Biochemist: The starting design is a nanobody against a DUF5333 family protein from Roseobacteraceae, each numbered sequentially along its chain.

Target: MAQAKQDPMMGAAALSAAIHIARDCDGIGLVGGQSEADFLQSASKTLKRQGFRRQAVLKLVYYSKAGVLAKATDQLLAGVGASLADKRALCGHGRKVVGANDLVGQFLERN

Nanobody: DVQLQASGGGSVQAGGSLRLSCVASQNISDFIYMGWYRQVPGSQRERVALIFGDSTSYAGSVEGRFTISRDNAKNSIYLQMNNLKPEDSAVYYCRAANLFQYWGQGTQVTVSS

Computed backbone of the complex, before any changes:
């Protein structure tokens, strides 16, 4: 199959969704057992190279309600019947994709 | 397009050592993380060791026995496996992720009692 063109905005949205799942959902953590702070530190170099400023990433993770990345995150989750505001649906999706070959699940593991 | 090539597997007696290598086709500083997973037939791949920036993380079953390391100049990561046990027998896979994920081909490790 031809490889789909990689979209950094969707990748960043998936990373944001994963951080929220790991934060809000029991039994699911970030891959490698990393703290959120260590994970974001490691991700920041990649995000910066893709054009995402640190302040925009922090706003997404901690104060997301506006902006293009926040909307992309909401759209990604909505496409799978989830949202950041509905923790039951968010964590249901997290359990479905944890550890899977998935844009969101790649950053998650059971703990 | 990112390619990962793992090598270094083989057969060894319990208590022995092996060193796995994984070479990436791009600058490995571009990844959020790299690491090693392993899989026995009929099971899901499980995390063995990961590198995130300057930090490392290990599965509890291998901590103290396995060491992951990185050589940016060679675009490589390594897994030094000491005091190997029969339960360490598996296919070992190299993995890397930026905003997308990549897997190498597996390399078989067989540990005899």

How does it sit?

Structural biologist: All structures and binding changes here come from computer prediction, not measurement. In CDR3, Leu99 nestles among the target's helical Pro8, Gly11, Ala12, Leu47 and Gln50. In CDR1, Ile32 lies against target Phe39, Ala43 and Phe107, and Asp30 forms a salt bridge with target Arg49. CDR2 covers the target's Val31–Gln34 loop.

Biochemist: The first trial is L99I/F100V, in CDR3.

Structural biologist: Predicted affinity is far lower, and no reliable binding mode emerges. Leu99 fitted between helices, while Phe100 covered target Gln6, Asp7 and Leu103. Beta-branched replacements may fit poorly, though either swap could be responsible.

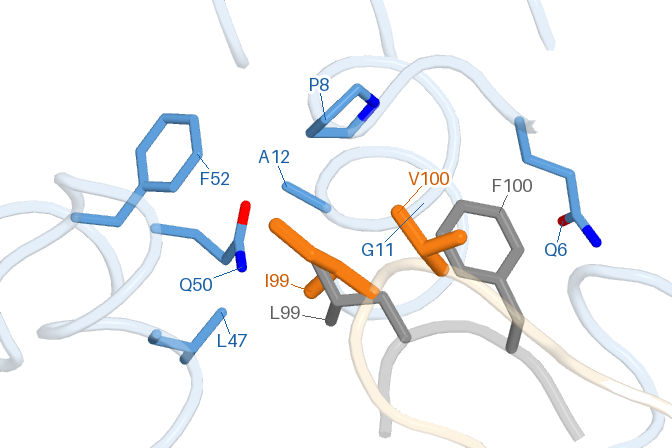
L99I/F100V near target Pro8, Gly11 and Gln50, with old side chains gray, new ones orange and target residues blue. The close-ups each come from a single predicted structure, whose polar contacts are dashed; some don't hold up in repeat predictions, and the text doesn't count them.

Biochemist: What about A97V alone?

Structural biologist: It is superior by the score and becomes the parent, the design later swaps build on. Ala97 only grazed target Gln106, whereas valine reaches target Phe107, probably burying more hydrophobic surface.

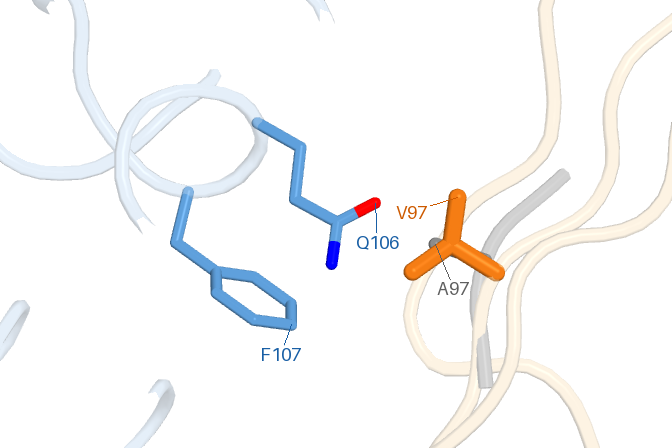
A97V beside target Gln106 and Phe107.

Biochemist: And D30N/Q101L?

Structural biologist: That comes out far behind in the prediction. Asn30 stays against target Arg49 but loses the salt bridge. Leu101 touches target Gln106, giving up glutamine's hydrogen bond to the target's Asn101 backbone. Either polar loss might matter.

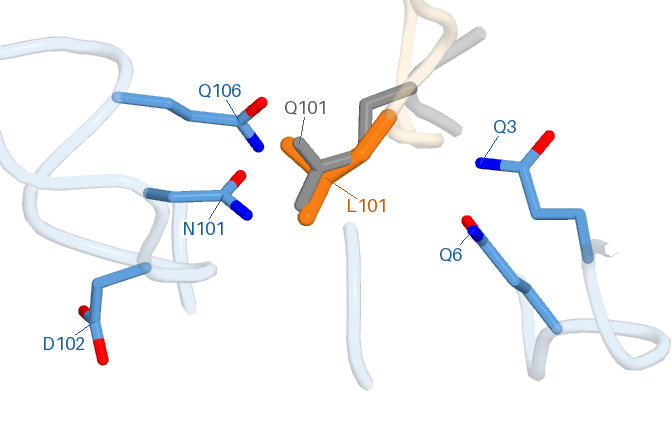
Q101L near target Asn101 and Gln106.

Biochemist: How does S57D fare, in CDR2?

Structural biologist: The prediction is essentially level, so the parent stays. Serine hardly met the target. Aspartate contacts target Gly32 but approaches the negative Glu109, perhaps cancelling any gain.

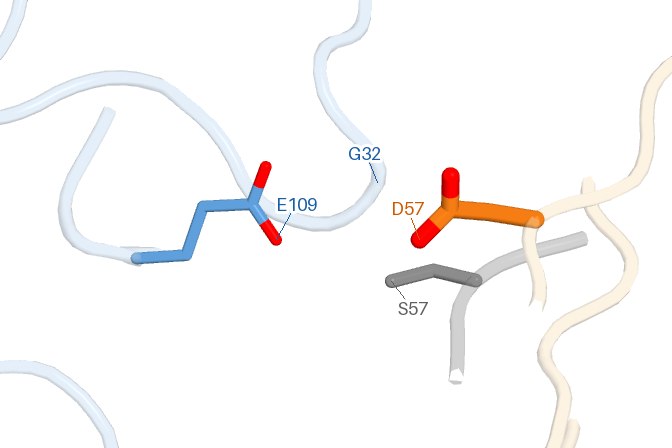
S57D with target Gly32 and Glu109.

Biochemist: Then S57N/L99G?

Structural biologist: It is far inferior by the score, with no dependable placement. Ser57 was peripheral, while Leu99 touched target Pro8, Leu15, Leu47 and their neighbours. Emptying that hydrophobic pocket is the likelier cause.

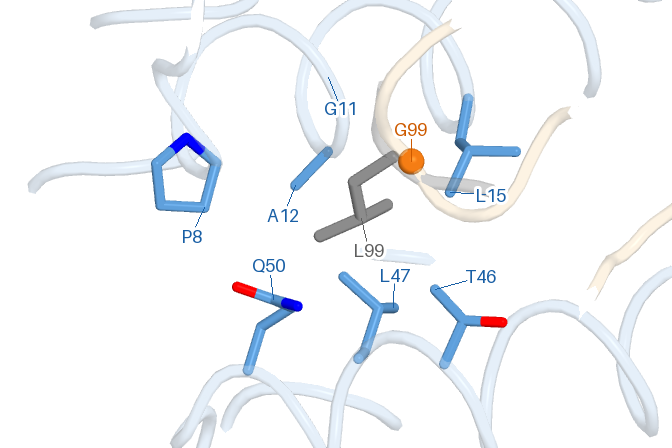
L99G laid onto the parent's pose, near target Pro8, Leu15 and Leu47.

Biochemist: What does N98D/Q101S do?

Structural biologist: Predicted affinity is higher, making this the parent. Asn98 made little contact, but Asp98 hydrogen-bonds to target Gln50. Ser101 trades the bond to target Asn101 for bonds to Gln106, and the Leu99 backbone bonds there too. CDR3 seems better anchored, though the credit can't be divided here.

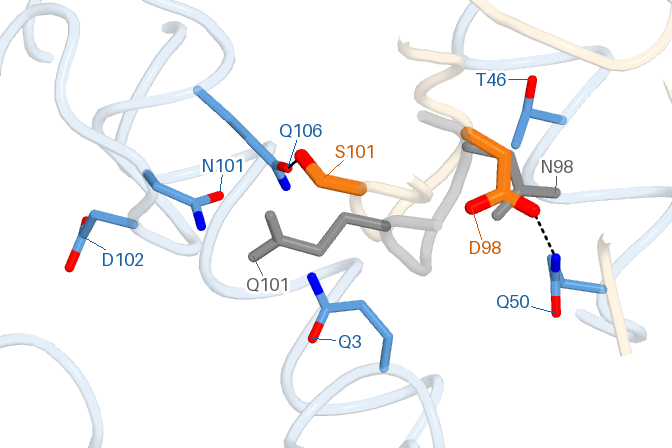
N98D/Q101S near target Gln50, Asn101 and Gln106.

Biochemist: Now Y33A/Y102E.

Structural biologist: The pair falls behind in the prediction. Tyr33 rested on target Val31 and hydrogen-bonded to the target's Gln106 backbone, and alanine is too short for either. Glu102 drops tyrosine's bond to target Gln6 and finds no lasting partner.

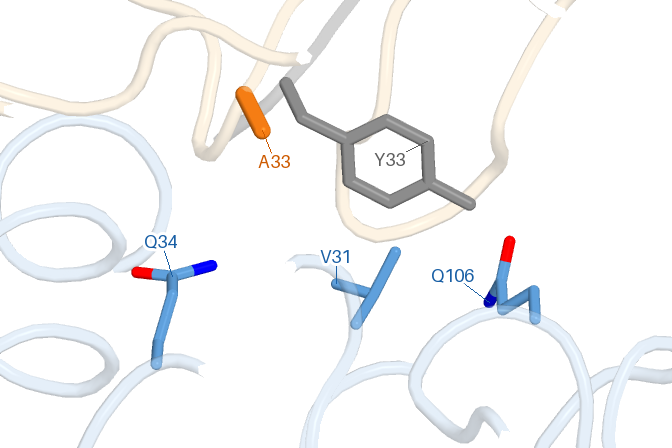
Y33A with target Val31, Gln34 and Gln106.

Biochemist: And F52Y/D98N?

Structural biologist: By the score, it ties with the parent, which stays. Tyr52 keeps phenylalanine's contacts with target Gly32 and Gln34, adding a hydrogen bond to the Gly32 backbone. Asn98 exchanges the target Gln50 bond for contact with Thr46. The effects may offset, or both may be small.

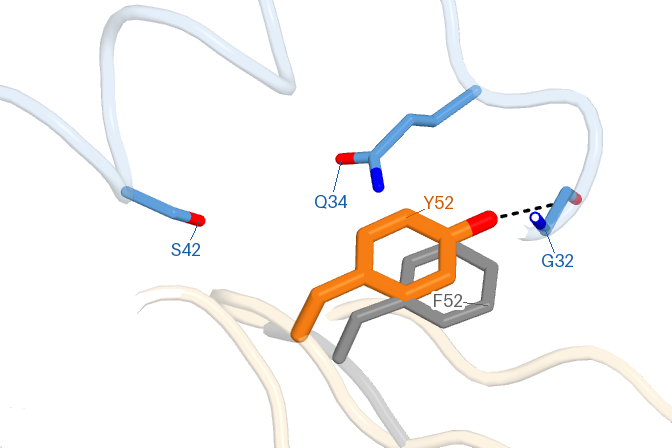
F52Y near target Gly32, Gln34 and Ser42.

Biochemist: What happens with Y33F/S101L?

Structural biologist: Predicted affinity is much lower. Phe33 still meets target Val31 but lacks the hydroxyl that bonded to Gln106. Leu101 touches target Asp102, Leu103 and Gln106, yet serine's bonds to Gln106 vanish, as does the Leu99 backbone's. Added packing apparently can't replace that network.

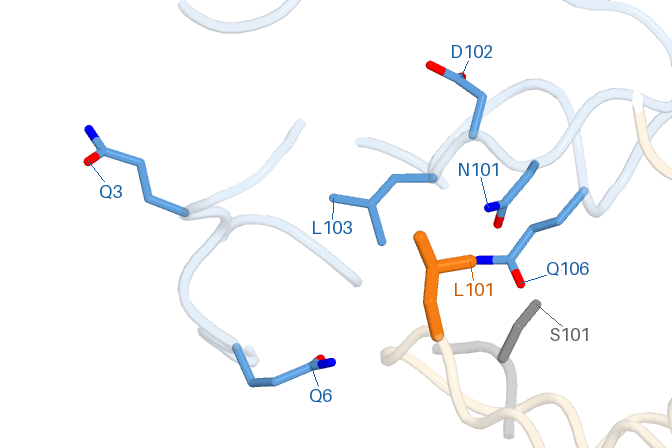
S101L near target Asp102, Leu103 and Gln106.

Biochemist: How about L50R/F100M?

Structural biologist: The prediction hardly moves, and the parent is kept. Leu50 only brushed the target. Arg50 forms a salt bridge with target Glu109, but framework Arg47 loses its own. Met100 retains target Gln6 and Pro8 while shedding Asp7, Gly11 and Leu103, a loss that seems tolerable in this pairing.

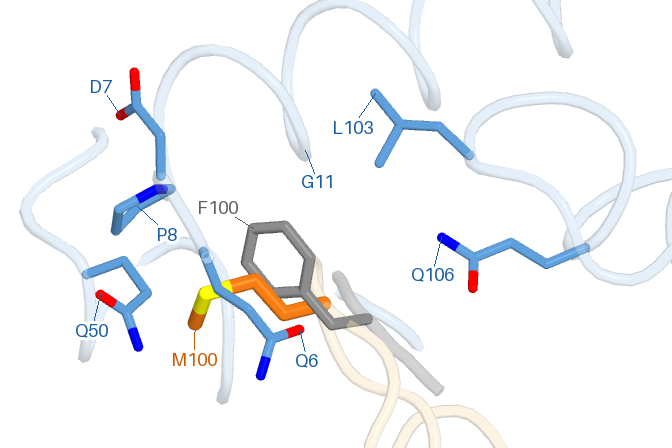
F100M near target Gln6, Pro8 and Leu103.

Biochemist: And V97D/D98S?

Structural biologist: It lands far behind in the prediction, without a trustworthy complex. Val97 lay against target Gln106 and Phe107, where burying a carboxylate is probably costly. Asp98, which bonded to target Gln50, is replaced too.

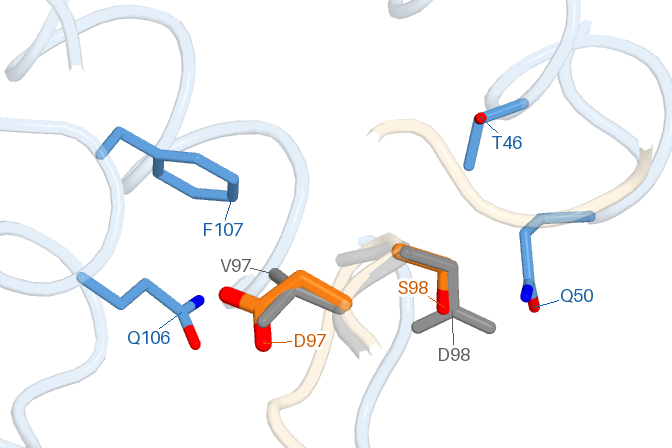
V97D/D98S laid onto the parent's pose, near target Gln50, Gln106 and Phe107.

Biochemist: What of D30H/F52I?

Structural biologist: This is superior by the score and takes over as parent. His30 replaces the salt bridge to target Arg49 with a hydrogen bond, so a negative charge there appears dispensable. Ile52 leaves target Gly32, keeps Gln34 and gains the helical Phe39 and Ser42, plausibly a snugger fit. Neither swap is isolated.

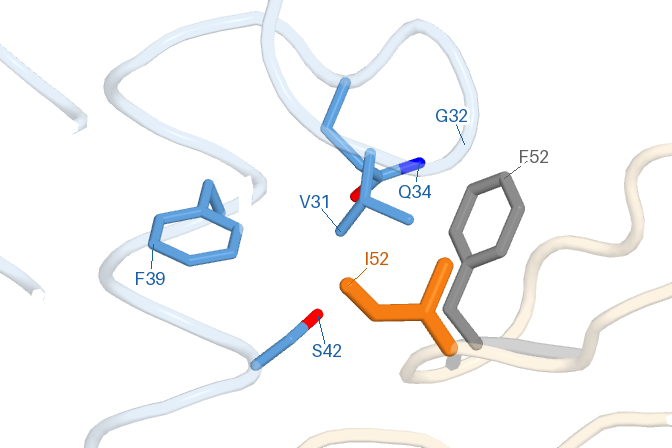
F52I near target Gln34, Phe39 and Ser42.

Biochemist: Next, I32K/L99K.

Structural biologist: Predicted affinity is far lower, with no credible docking. Ile32 sat against target Ala43, Thr46 and Phe107, and Leu99 against Pro8, Gly11 and Ala12. These largely nonpolar surfaces probably offer lysine's charge little compensation.

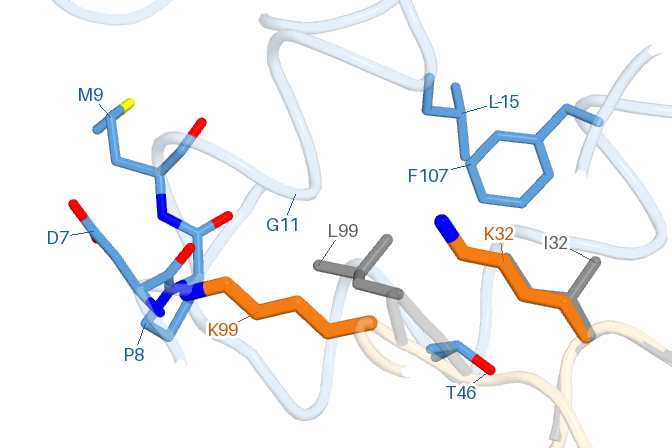
I32K/L99K laid onto the parent's pose, near target Pro8, Thr46 and Phe107.

Biochemist: What about V97Q/L99N, which adds no charge?

Structural biologist: It is much inferior by the score, and its placement is uncertain. Amides replace the hydrocarbon that met target Phe107 and Pro8, and may shed water without finding hydrogen-bond partners.

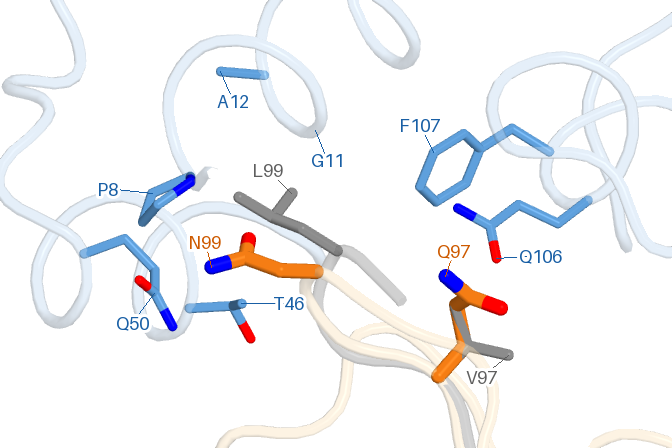
V97Q/L99N laid onto the parent's pose, near target Pro8, Gln106 and Phe107.

Biochemist: And S29L/I52T?

Structural biologist: That comes out behind in the prediction. Ser29 skimmed target Lys45, and leucine makes no consistent contact. Thr52 keeps target Gln34 but loses Phe39 and Ser42, suggesting a larger hydrophobic group serves better, though the swap at 29 may contribute.

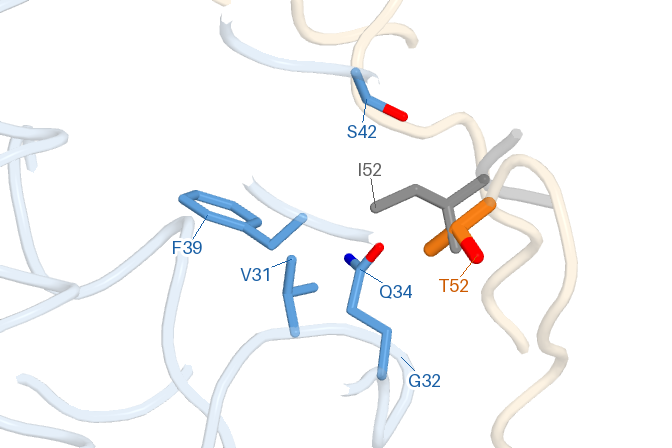
I52T near target Gln34, Phe39 and Ser42.

Biochemist: How does F31L/L99R do?

Structural biologist: Predicted affinity is far lower, and no convincing complex forms. Phe31 scarcely reached target Thr46, though it might support CDR1's shape. The stronger suspect is arginine, long and charged, in leucine's pocket by target Pro8 and Ala12.

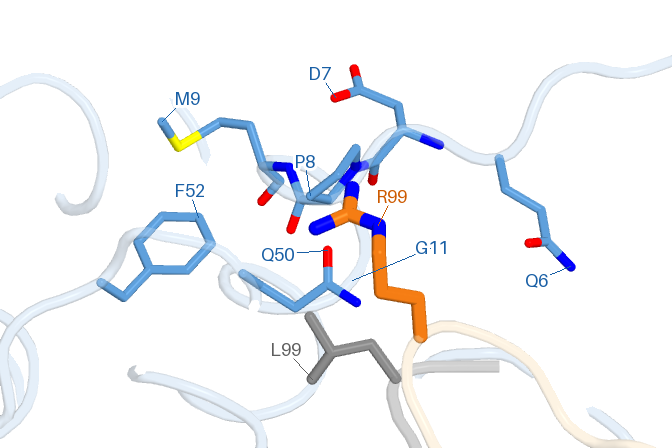
L99R laid onto the parent's pose, near target Pro8, Gly11 and Gln50.

Biochemist: Which design is best overall?

Structural biologist: The one carrying D30H/F52I/A97V/N98D/Q101S. It is far superior to the start by the score, with a confidently predicted interface.

Final design: DVQLQASGGGSVQAGGSLRLSCVASQNISHFIYMGWYRQVPGSQRERVALIIGDSTSYAGSVEGRFTISRDNAKNSIYLQMNNLKPEDSAVYYCRAVDLFSYWGQGTQVTVSS

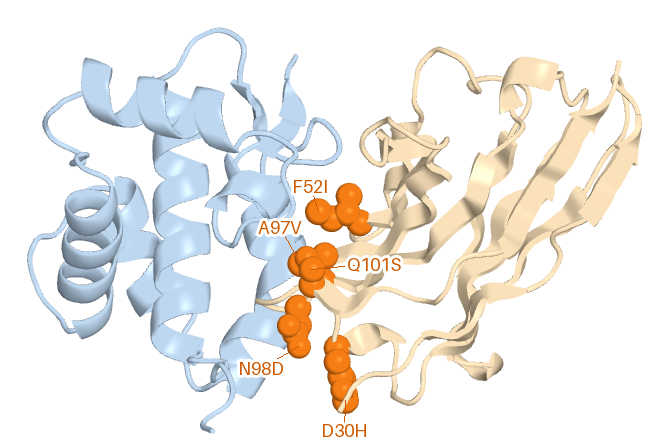
The final complex, target pale blue and binder pale orange, with side chains changed from the start as orange spheres.

Biochemist: So what does this target want from a binder?

Structural biologist: The predictions favor hydrophobic anchors: Leu99 by target Pro8, Gly11 and Ala12, Val97 and Ile32 against target Phe107, and Ile52 by target Phe39. Around them, they favor hydrogen bonds from Tyr33 and Ser101 to target Gln106, from His30 to target Arg49, and from Tyr102 to target Gln6. Binder positions 50 and 57 look more forgiving, and 100 appears to accept phenylalanine or methionine.

Most of this evidence comes from paired swaps, but it argues against charged or polar side chains at 32, 97 and 99, leucine at 101, and losing the Tyr33 hydroxyl. Above all, the predictions favor keeping Leu99, since every design replacing it, even with isoleucine, falls far behind.